Target, a PRD domain-containing protein from Bacillales (possibly a single domain of it): MDTLLERLEILEKSNVITENAKAICSKVIEQFVDEENASRYSMLITHLAMAVTRIERNETVYSPPDIIMNEVYLSSHFPAAVEKVAMIEKWMNGNFPEEERKFLYMHFVNVLSKP

Starting antibody Fv: VH: EVQLLESGGRLVQPGGSLTLSCAASGFTIIPYVMSWLRQAPGKGLEWVSGISDEEDSTYYAASVKGRFTISRDNSKNTLYLQMNSLTADDTAVYYCAKAAYDFIPASPFEYWGQGTLVTVSS VL: DIQMTQSPSTLSASVGDRVNITCRASQSVLSDLAWYQQKPGKAPKFLMYKASTLQTGVPSRFSGSGSGTEFTLTISSLQPDDFATYYCQHDYSLPLTFGQGTKVEIK

Here is the predicted structure of the unmutated complex.
Amino acid sequence: MDTLLERLEILEKSNVITENAKAICSKVIEQFVDEENASRYSMLITHLAMAVTRIERNETVYSPPDIIMNEVYLSSHFPAAVEKVAMIEKWMNGNFPEEERKFLYMHFVNVLSKP
Amino acid sequence: EVQLLESGGRLVQPGGSLTLSCAASGFTIIPYVMSWLRQAPGKGLEWVSGISDEEDSTYYAASVKGRFTISRDNSKNTLYLQMNSLTADDTAVYYCAKAAYDFIPASPFEYWGQGTLVTVSS
Amino acid sequence: DIQMTQSPSTLSASVGDRVNITCRASQSVLSDLAWYQQKPGKAPKFLMYKASTLQTGVPSRFSGSGSGTEFTLTISSLQPDDFATYYCQHDYSLPLTFGQGTKVEIK
Repeated sequence: MDTLLERLEILEKSNVITENAKAICSKVIEQFVDEENASRYSMLITHLAMAVTRIERNETVYSPPDIIMNEVYLSSHFPAAVEKVAMIEKWMNGNFPEEERKFLYMHFVNVLSKP
Repeated sequence: EVQLLESGGRLVQPGGSLTLSCAASGFTIIPYVMSWLRQAPGKGLEWVSGISDEEDSTYYAASVKGRFTISRDNSKNTLYLQMNSLTADDTAVYYCAKAAYDFIPASPFEYWGQGTLVTVSS
Repeated sequence: DIQMTQSPSTLSASVGDRVNITCRASQSVLSDLAWYQQKPGKAPKFLMYKASTLQTGVPSRFSGSGSGTEFTLTISSLQPDDFATYYCQHDYSLPLTFGQGTKVEIK
């Protein structure tokens, strides 16, 4: 919990992420993260902060490899991952490009697959 | 302006050791996957090694595994390659590169340095 | 390891020509393939990934096609800036491997 927030502070201070990216990720931490699952969210929170920042700065976005997305789409957790991303899109009043959605689906499937 | 600048390449005898450095500017290497690639004179490209930020996972081509060690110092924004037990087959221009994909070691490379030449010759 | 084989090794062409470069993988890499351009004394430049998706800033005369084991890079009308060596690279699994390169020379 505190480690995720500390990482966001470091990234914002270093101008790696924007204030808005930090705010969105703080809300995701509040809604989805607890003491038991916090370590599983580290990559997701960092990637989300970077994704929001890339969109705001009009930076290049990439689509993940097909081998990864084939596995993601077949996961029983994929529908839940879509719902989680849709919730984040509501909070930011905007849609991720499909490339960034795919990476976020990958991260949520990974987090939700762990007991 | 994004820049990757390799240094440390020189002439080394077979069996020798060498450390390469790559200084990044215009971006921070946190949280990216960083990699070393090489190109022998007049030859094609070869992936050598990669390192992730999370848990410092490292990856190596079979031809260098056990002899080379990749490392990073995030506070200096710098990537390193320690090369031991060098042979003539290690003669190449060595490039530092940033992977395009976040957190995925199997990736194309979006930013490349200028390269530094390592020559292994008796 | 997945072996990448390019053809031709060298290609002579004139400005305005249509150029095709082929890359074959020893097993399926789905569409997980990138292309690079390299000029003498310079680092490779990232052109496209996922077989056909152009990197930002790459001219539209470049296009890519293929999936599985066979891929093509096409330059629809060769320009003076396009004389270079081109490499394919799969990102399907580690180790990452490159084709041996295709040098496009002025005729």

The site comprised a helical face bearing Met43, Thr46, His47 and Met50, and a loop running through Tyr62 to Pro65 and into the helical Asp66 and Ile67. The heavy chain covered the helical face, and CDR-H3 shared the loop with the light chain. Antibody residues carry the prefix H: (heavy) or L: (light), target residues carry none, and numbering is sequential along each chain. No antibody described here was made or assayed; all structures and binding effects were predicted.

In short, H:P31Y likely bound far worse than the starting design. The CDR-H1 proline had rested against Thr46 and Met50, whereas the mutant could not be placed reliably on the target. Tyrosine may have been too bulky for a spot occupied by a compact, rigid ring.

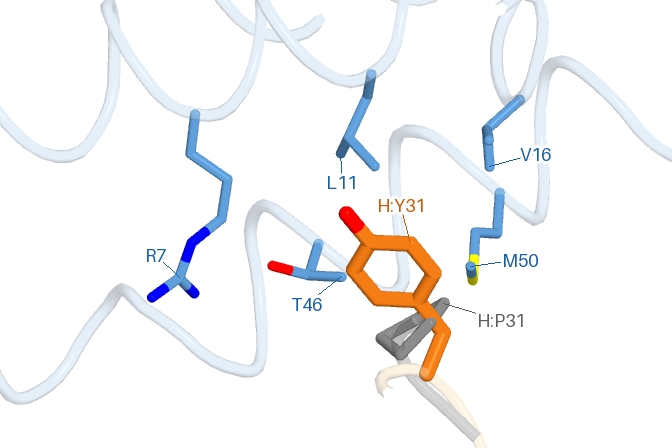
H:P31Y near Thr46 and Met50, with the old side chain in gray, the new one in orange and target residues in blue. Throughout, dashed lines are the polar contacts of just the one model drawn; the text goes by what most predictions agree on, which may be fewer bonds.

When H:P31Y/H:D53Q/H:D102Y was tried, modelled binding dropped sharply. Besides replacing the proline, it removed the charges that had paired H:Asp53 with Arg7 and H:Asp102 with Arg54. No dependable complex emerged, but H:P31Y alone had done the same, so the cost of the other mutations was unknown.

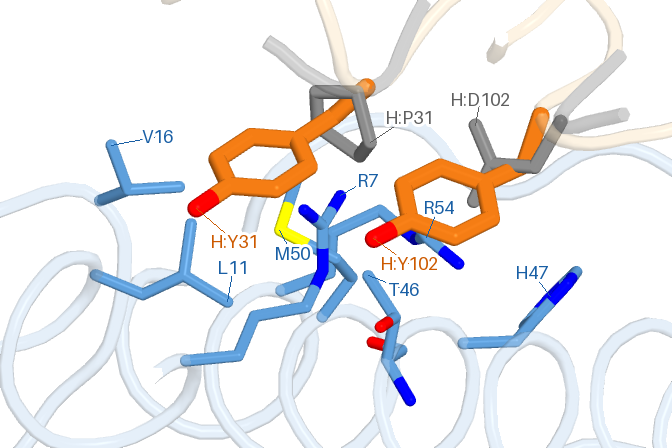
H:D102Y and H:P31Y overlaid on the earlier design's pose, with Thr46, His47, Met50 and Arg54.

For H:F103S/H:E110W/L:Y92V, the computed verdict was a loss. H:Phe103 had lain against Met43, Thr46 and His47, while serine only grazed Met43 and His107. H:Trp110 stayed against Tyr62 without the glutamate's hydrogen bond, and L:Val92 still met Ile67. Lost aromatic packing was a plausible cause, although it was not isolated.

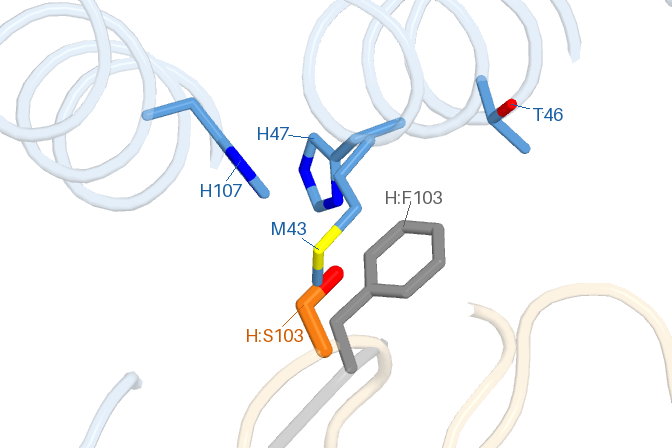
H:F103S with Met43, Thr46, His47 and His107.

Taken as a set, H:E110Q/L:D32Y/L:Y92E appeared to strongly disfavor predicted binding. H:Glu110 had hydrogen-bonded to Tyr62, L:Asp32 had done so to the backbone of Asp66 and Ile67, and L:Tyr92 had leaned on Ile67. The mutant's position on the target was too uncertain to show which interactions survived.

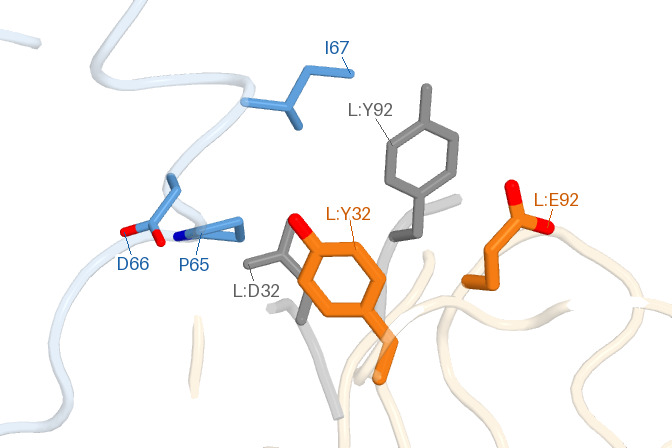
L:D32Y and L:Y92E beside Pro65, Asp66 and Ile67.

The finding for H:Y32K/L:Q55K/L:Y92E was that predicted binding held about steady. H:Lys32 gave up packing on Met50 and sat near the like-charged Arg54, L:Lys55 lost the hydrogen bond to Tyr62, and L:Glu92 kept contact with Ile67. New interactions of H:Tyr101 with the Ser63 backbone and Pro64 may have compensated. The starting design was retained.

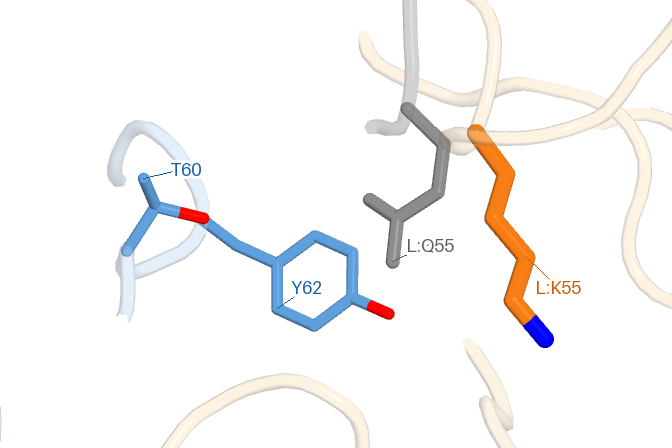
L:Q55K with Thr60 and Tyr62.

In brief, H:P31D/H:D102H/L:D91M was expected to bind far worse. It put a charge where proline had met Thr46 and Met50, removed the partner of Arg54, and replaced an aspartate that had only brushed Pro65. Without a trustworthy pose, the loss could not be assigned to any one mutation.

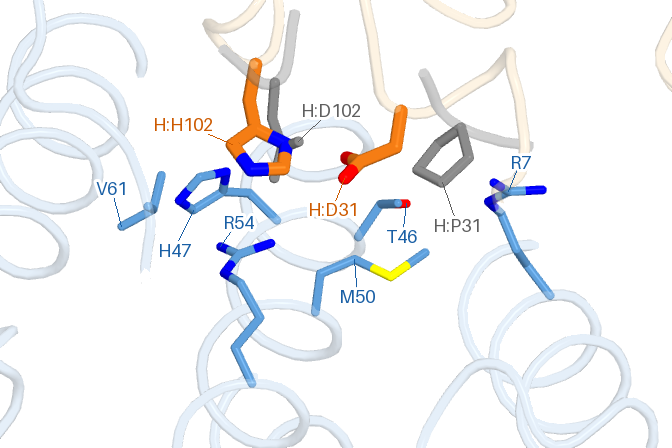
H:D102H and H:P31D with Thr46, His47, Met50 and Arg54.

With L:D32Y, binding to the target fell steeply in the model, and no reliable pose remained. The aspartate, although close to the negative Asp66, had fitted against Pro65 and hydrogen-bonded to the backbone of Asp66 and Ile67. A large ring probably could not reproduce that close polar fit. This mutation could by itself account for the result of the earlier triple mutant containing it.

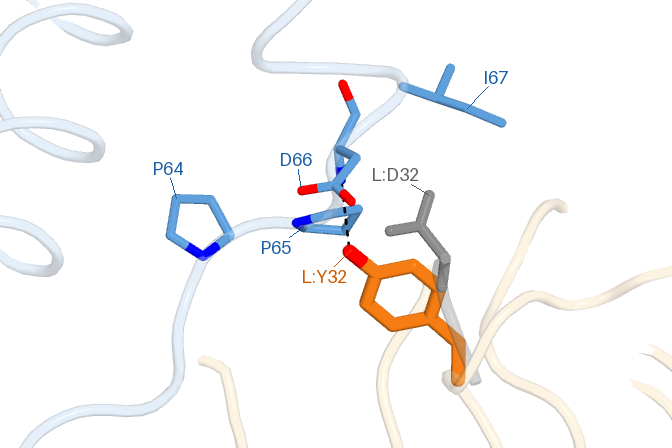
L:D32Y beside Pro64, Pro65, Asp66 and Ile67.

Assessment of H:Y101G/H:D102Q/H:I104V returned a large predicted loss. H:Tyr101 had contacted Tyr62, Pro65 and the target's Phe103, while H:Ile104 had nestled among Pro65, Ile68, Phe103 and Met106. The mutant had no well-defined placement, perhaps because it shed nonpolar surface while glycine loosened CDR-H3.

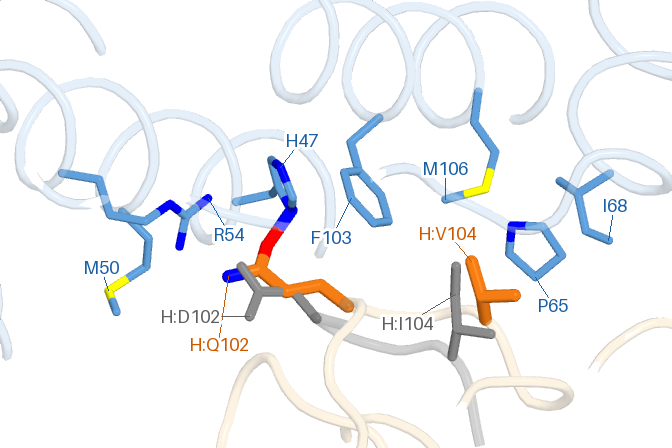
H:I104V and H:D102Q with His47, Arg54, Pro65, Ile68, Phe103 and Met106.

Taken on its own, H:A100L appeared to favor binding in the model, and it became the best design so far. Like alanine, leucine lay against Tyr62, presumably covering more of the ring. H:Tyr101 shifted from Tyr62 to Pro64 and hydrogen-bonded to the Ser63 backbone. H:Asp102 exchanged its Arg54 salt bridge for a hydrogen bond to His47, which H:Phe103 released. The gain may therefore have reflected a resettled loop as well as the larger side chain.

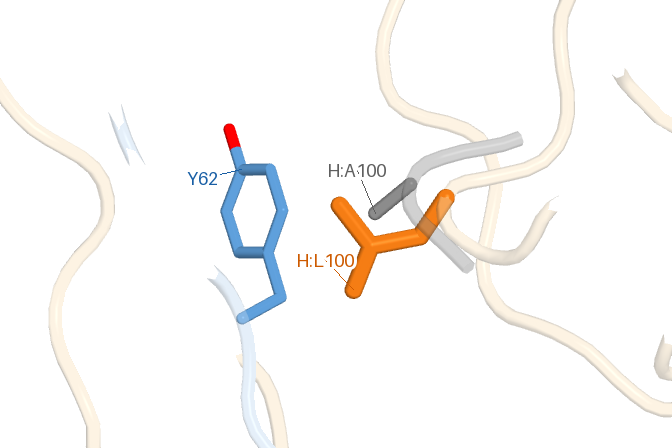
H:A100L next to Tyr62.

On that background, the upshot of H:L100M/H:I104N/L:L30W was that predicted binding deteriorated greatly. A polar amide replaced the isoleucine facing Pro65, Phe103 and Met106, flexible methionine replaced the leucine on Tyr62, and bulky tryptophan replaced the leucine on Asp66 and Ile67. Any of these could have contributed, and the complex was too uncertain to distinguish them.

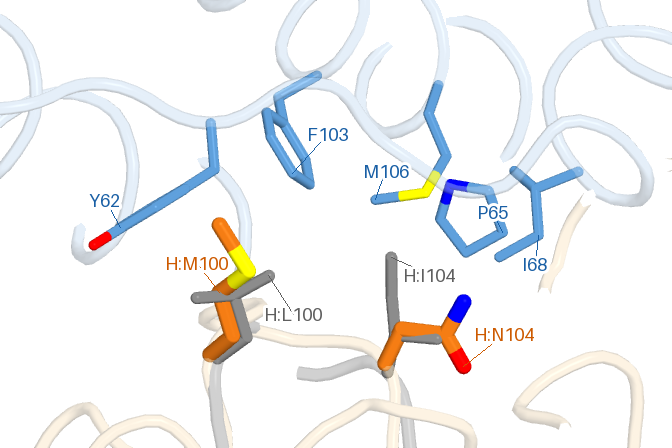
H:I104N and H:L100M overlaid on the earlier design's pose, with Tyr62, Pro65, Ile68, Phe103 and Met106.

Put briefly, H:D102P was predicted to bind far worse than the best design so far. Proline lost the aspartate's hydrogen bond to His47, though it still lay against that residue and also reached the target's Phe103. Elsewhere, H:Phe103 regained His47 and H:Ile30 slipped off Leu11. These modest changes did not explain so large a loss.

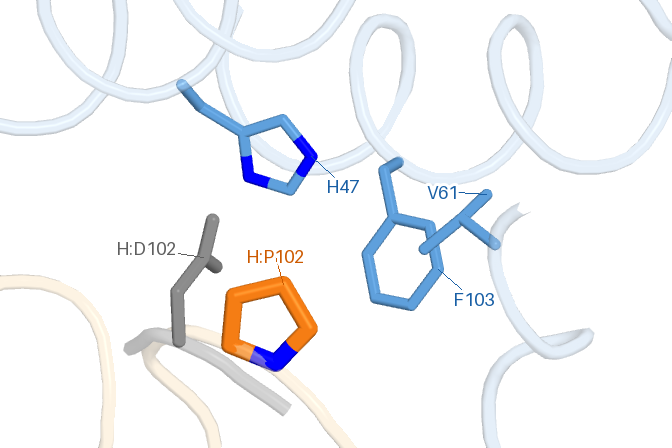
H:D102P with His47, Val61 and the target's Phe103.

When H:P31T was introduced, modelled binding dropped markedly. Threonine kept contact with Thr46 but not Met50, while H:Ile30 lost its packing on Leu11 and H:Ile104 on Phe103. Since mutants with tyrosine or aspartate here had also fared poorly, the position seemed to depend on proline's shape or backbone restraint, beyond small size alone.

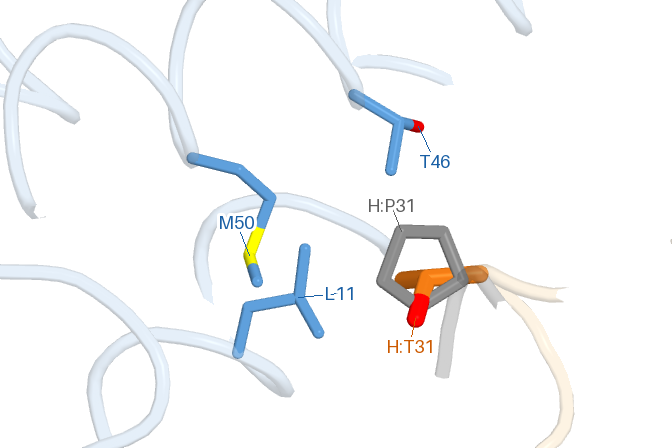
H:P31T with Leu11, Thr46 and Met50.

For H:E55G/H:D102P/L:D91N, the computed verdict was a gain, and all three mutations were carried forward with H:A100L. H:Pro102 again met His47 without a hydrogen bond, H:Phe103 regained His47, and H:Tyr101 and L:Tyr49 settled against Ser63. Neither H:Glu55 nor H:Gly55 held a lasting target contact, and L:Asn91 only skimmed Pro65 and Ile67. Because H:D102P alone had been strongly unfavorable, one or both companions evidently reversed the result. Reduced negative charge or altered loop shape might have been responsible, but the contacts did not establish either.

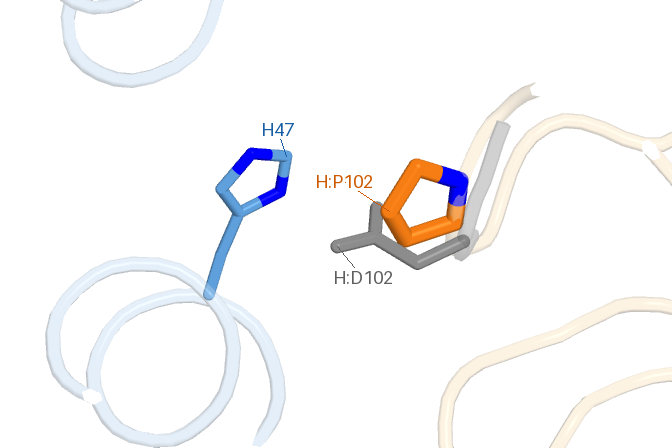
H:D102P, within the triple mutant, beside His47.

By itself, H:I104A appeared to weigh heavily against predicted binding. In the best design so far, the isoleucine had touched Pro65 and Met106, and the alanine mutant found no convincing placement. A methyl group was probably too small for this nonpolar patch, consistent with the losses of the mutants containing valine or asparagine here.

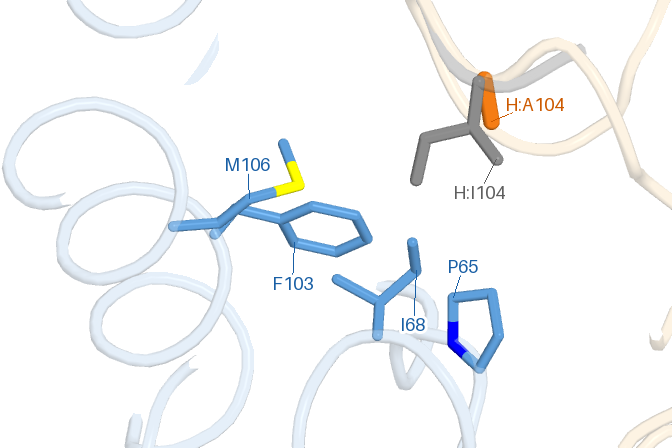
H:I104A overlaid on the earlier design's pose, with Pro65, Ile68, Phe103 and Met106.

The conclusion for H:Y32V was that computed binding deteriorated. Tyrosine had by then only brushed Met50, but valine made no persistent contact, and H:Pro102 came away from His47. The ring may have helped to support the neighboring loop, although lysine had been tolerated here in an earlier combination.

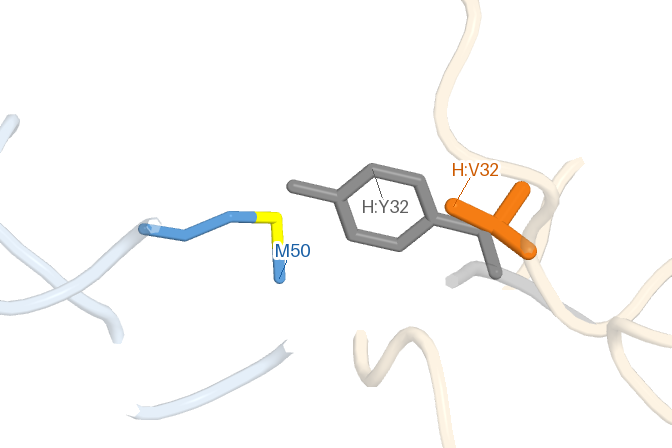
H:Y32V near Met50.

In short, L:S31P was expected to bind far worse. Serine had made only glancing contact with Asp66, yet the mutant could not be positioned with confidence. Proline restricts the backbone and lacks an amide hydrogen, so it may have distorted CDR-L1 between L:Leu30 and L:Asp32, which both engaged Asp66 and Ile67.

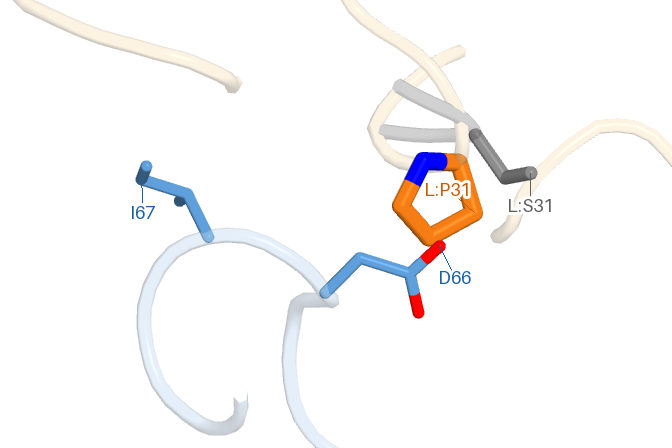
L:S31P overlaid on the earlier design's pose, with Asp66 and Ile67.

With H:I30F, binding to the target rose in the model, and the mutation was kept. Isoleucine had scarcely reached Arg7 and Leu11, whereas phenylalanine packed against both and against Thr46. H:Pro31 gained packing on Thr46 and H:Tyr32 on Met50, while H:Ile104 moved from Pro65 to Ile68. The longer aromatic side chain probably filled a gap and seated CDR-H1 more closely on the helices.

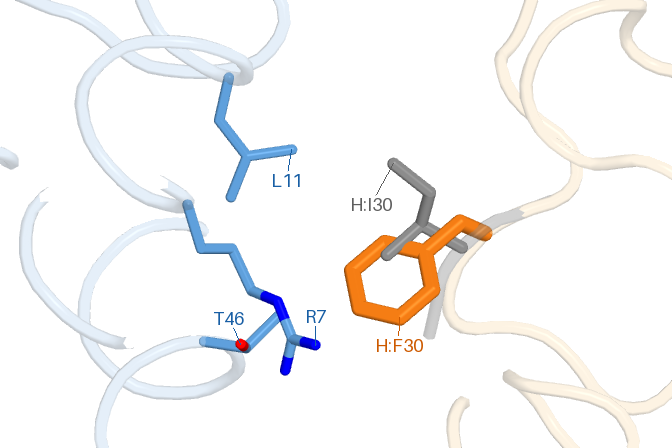
H:I30F with Arg7, Leu11 and Thr46.

The best design overall was thus H:I30F/H:E55G/H:A100L/H:D102P/L:D91N. It was predicted to bind far better than the starting antibody, and its interface was modelled with confidence.

Final sequence: VH: EVQLLESGGRLVQPGGSLTLSCAASGFTIFPYVMSWLRQAPGKGLEWVSGISDEGDSTYYAASVKGRFTISRDNSKNTLYLQMNSLTADDTAVYYCAKALYPFIPASPFEYWGQGTLVTVSS VL: DIQMTQSPSTLSASVGDRVNITCRASQSVLSDLAWYQQKPGKAPKFLMYKASTLQTGVPSRFSGSGSGTEFTLTISSLQPDDFATYYCQHNYSLPLTFGQGTKVEIK

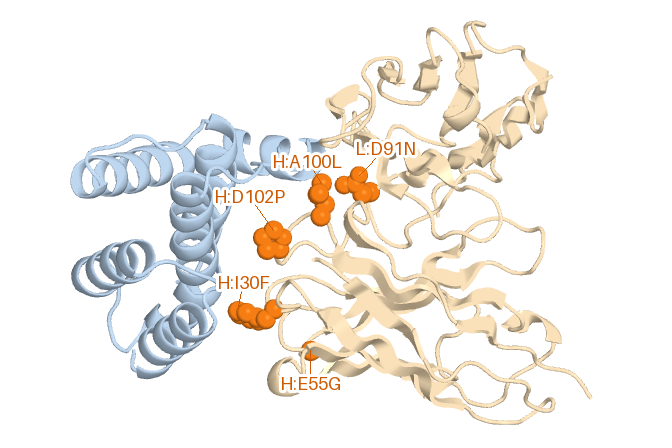
The whole final complex, with the target in pale blue, the antibody in pale orange and side chains that differ from the start as orange spheres.

On the helical face, the predictions favored nonpolar rings: H:Phe30 against Arg7, Leu11 and Thr46, H:Pro31 against Thr46 and Met50, and H:Tyr32 beside Met50. In CDR-H3 they favored sizeable aliphatic side chains, with H:Leu100 on Tyr62 and H:Ile104 in the patch around Ile68. The aromatic H:Tyr101 and H:Phe103 also made broad contacts, although each was mutated only in combination. H:Pro102 was favored only in the company of H:Gly55 and L:Asn91.

Along the stretch from Tyr62 to Ile67, the preferred design combined packing with hydrogen bonds. L:Asp32, L:Tyr49 and L:Lys50 bonded to the target backbone, L:Ser31 and L:Lys50 engaged Asp66, and H:Glu110 and L:Gln55 held Tyr62. Among these, single mutants supported keeping the small polar L:Ser31 and L:Asp32. The predictions argued against replacing H:Pro31, shortening H:Ile104, or placing proline at L:31 or a bulky ring at L:32.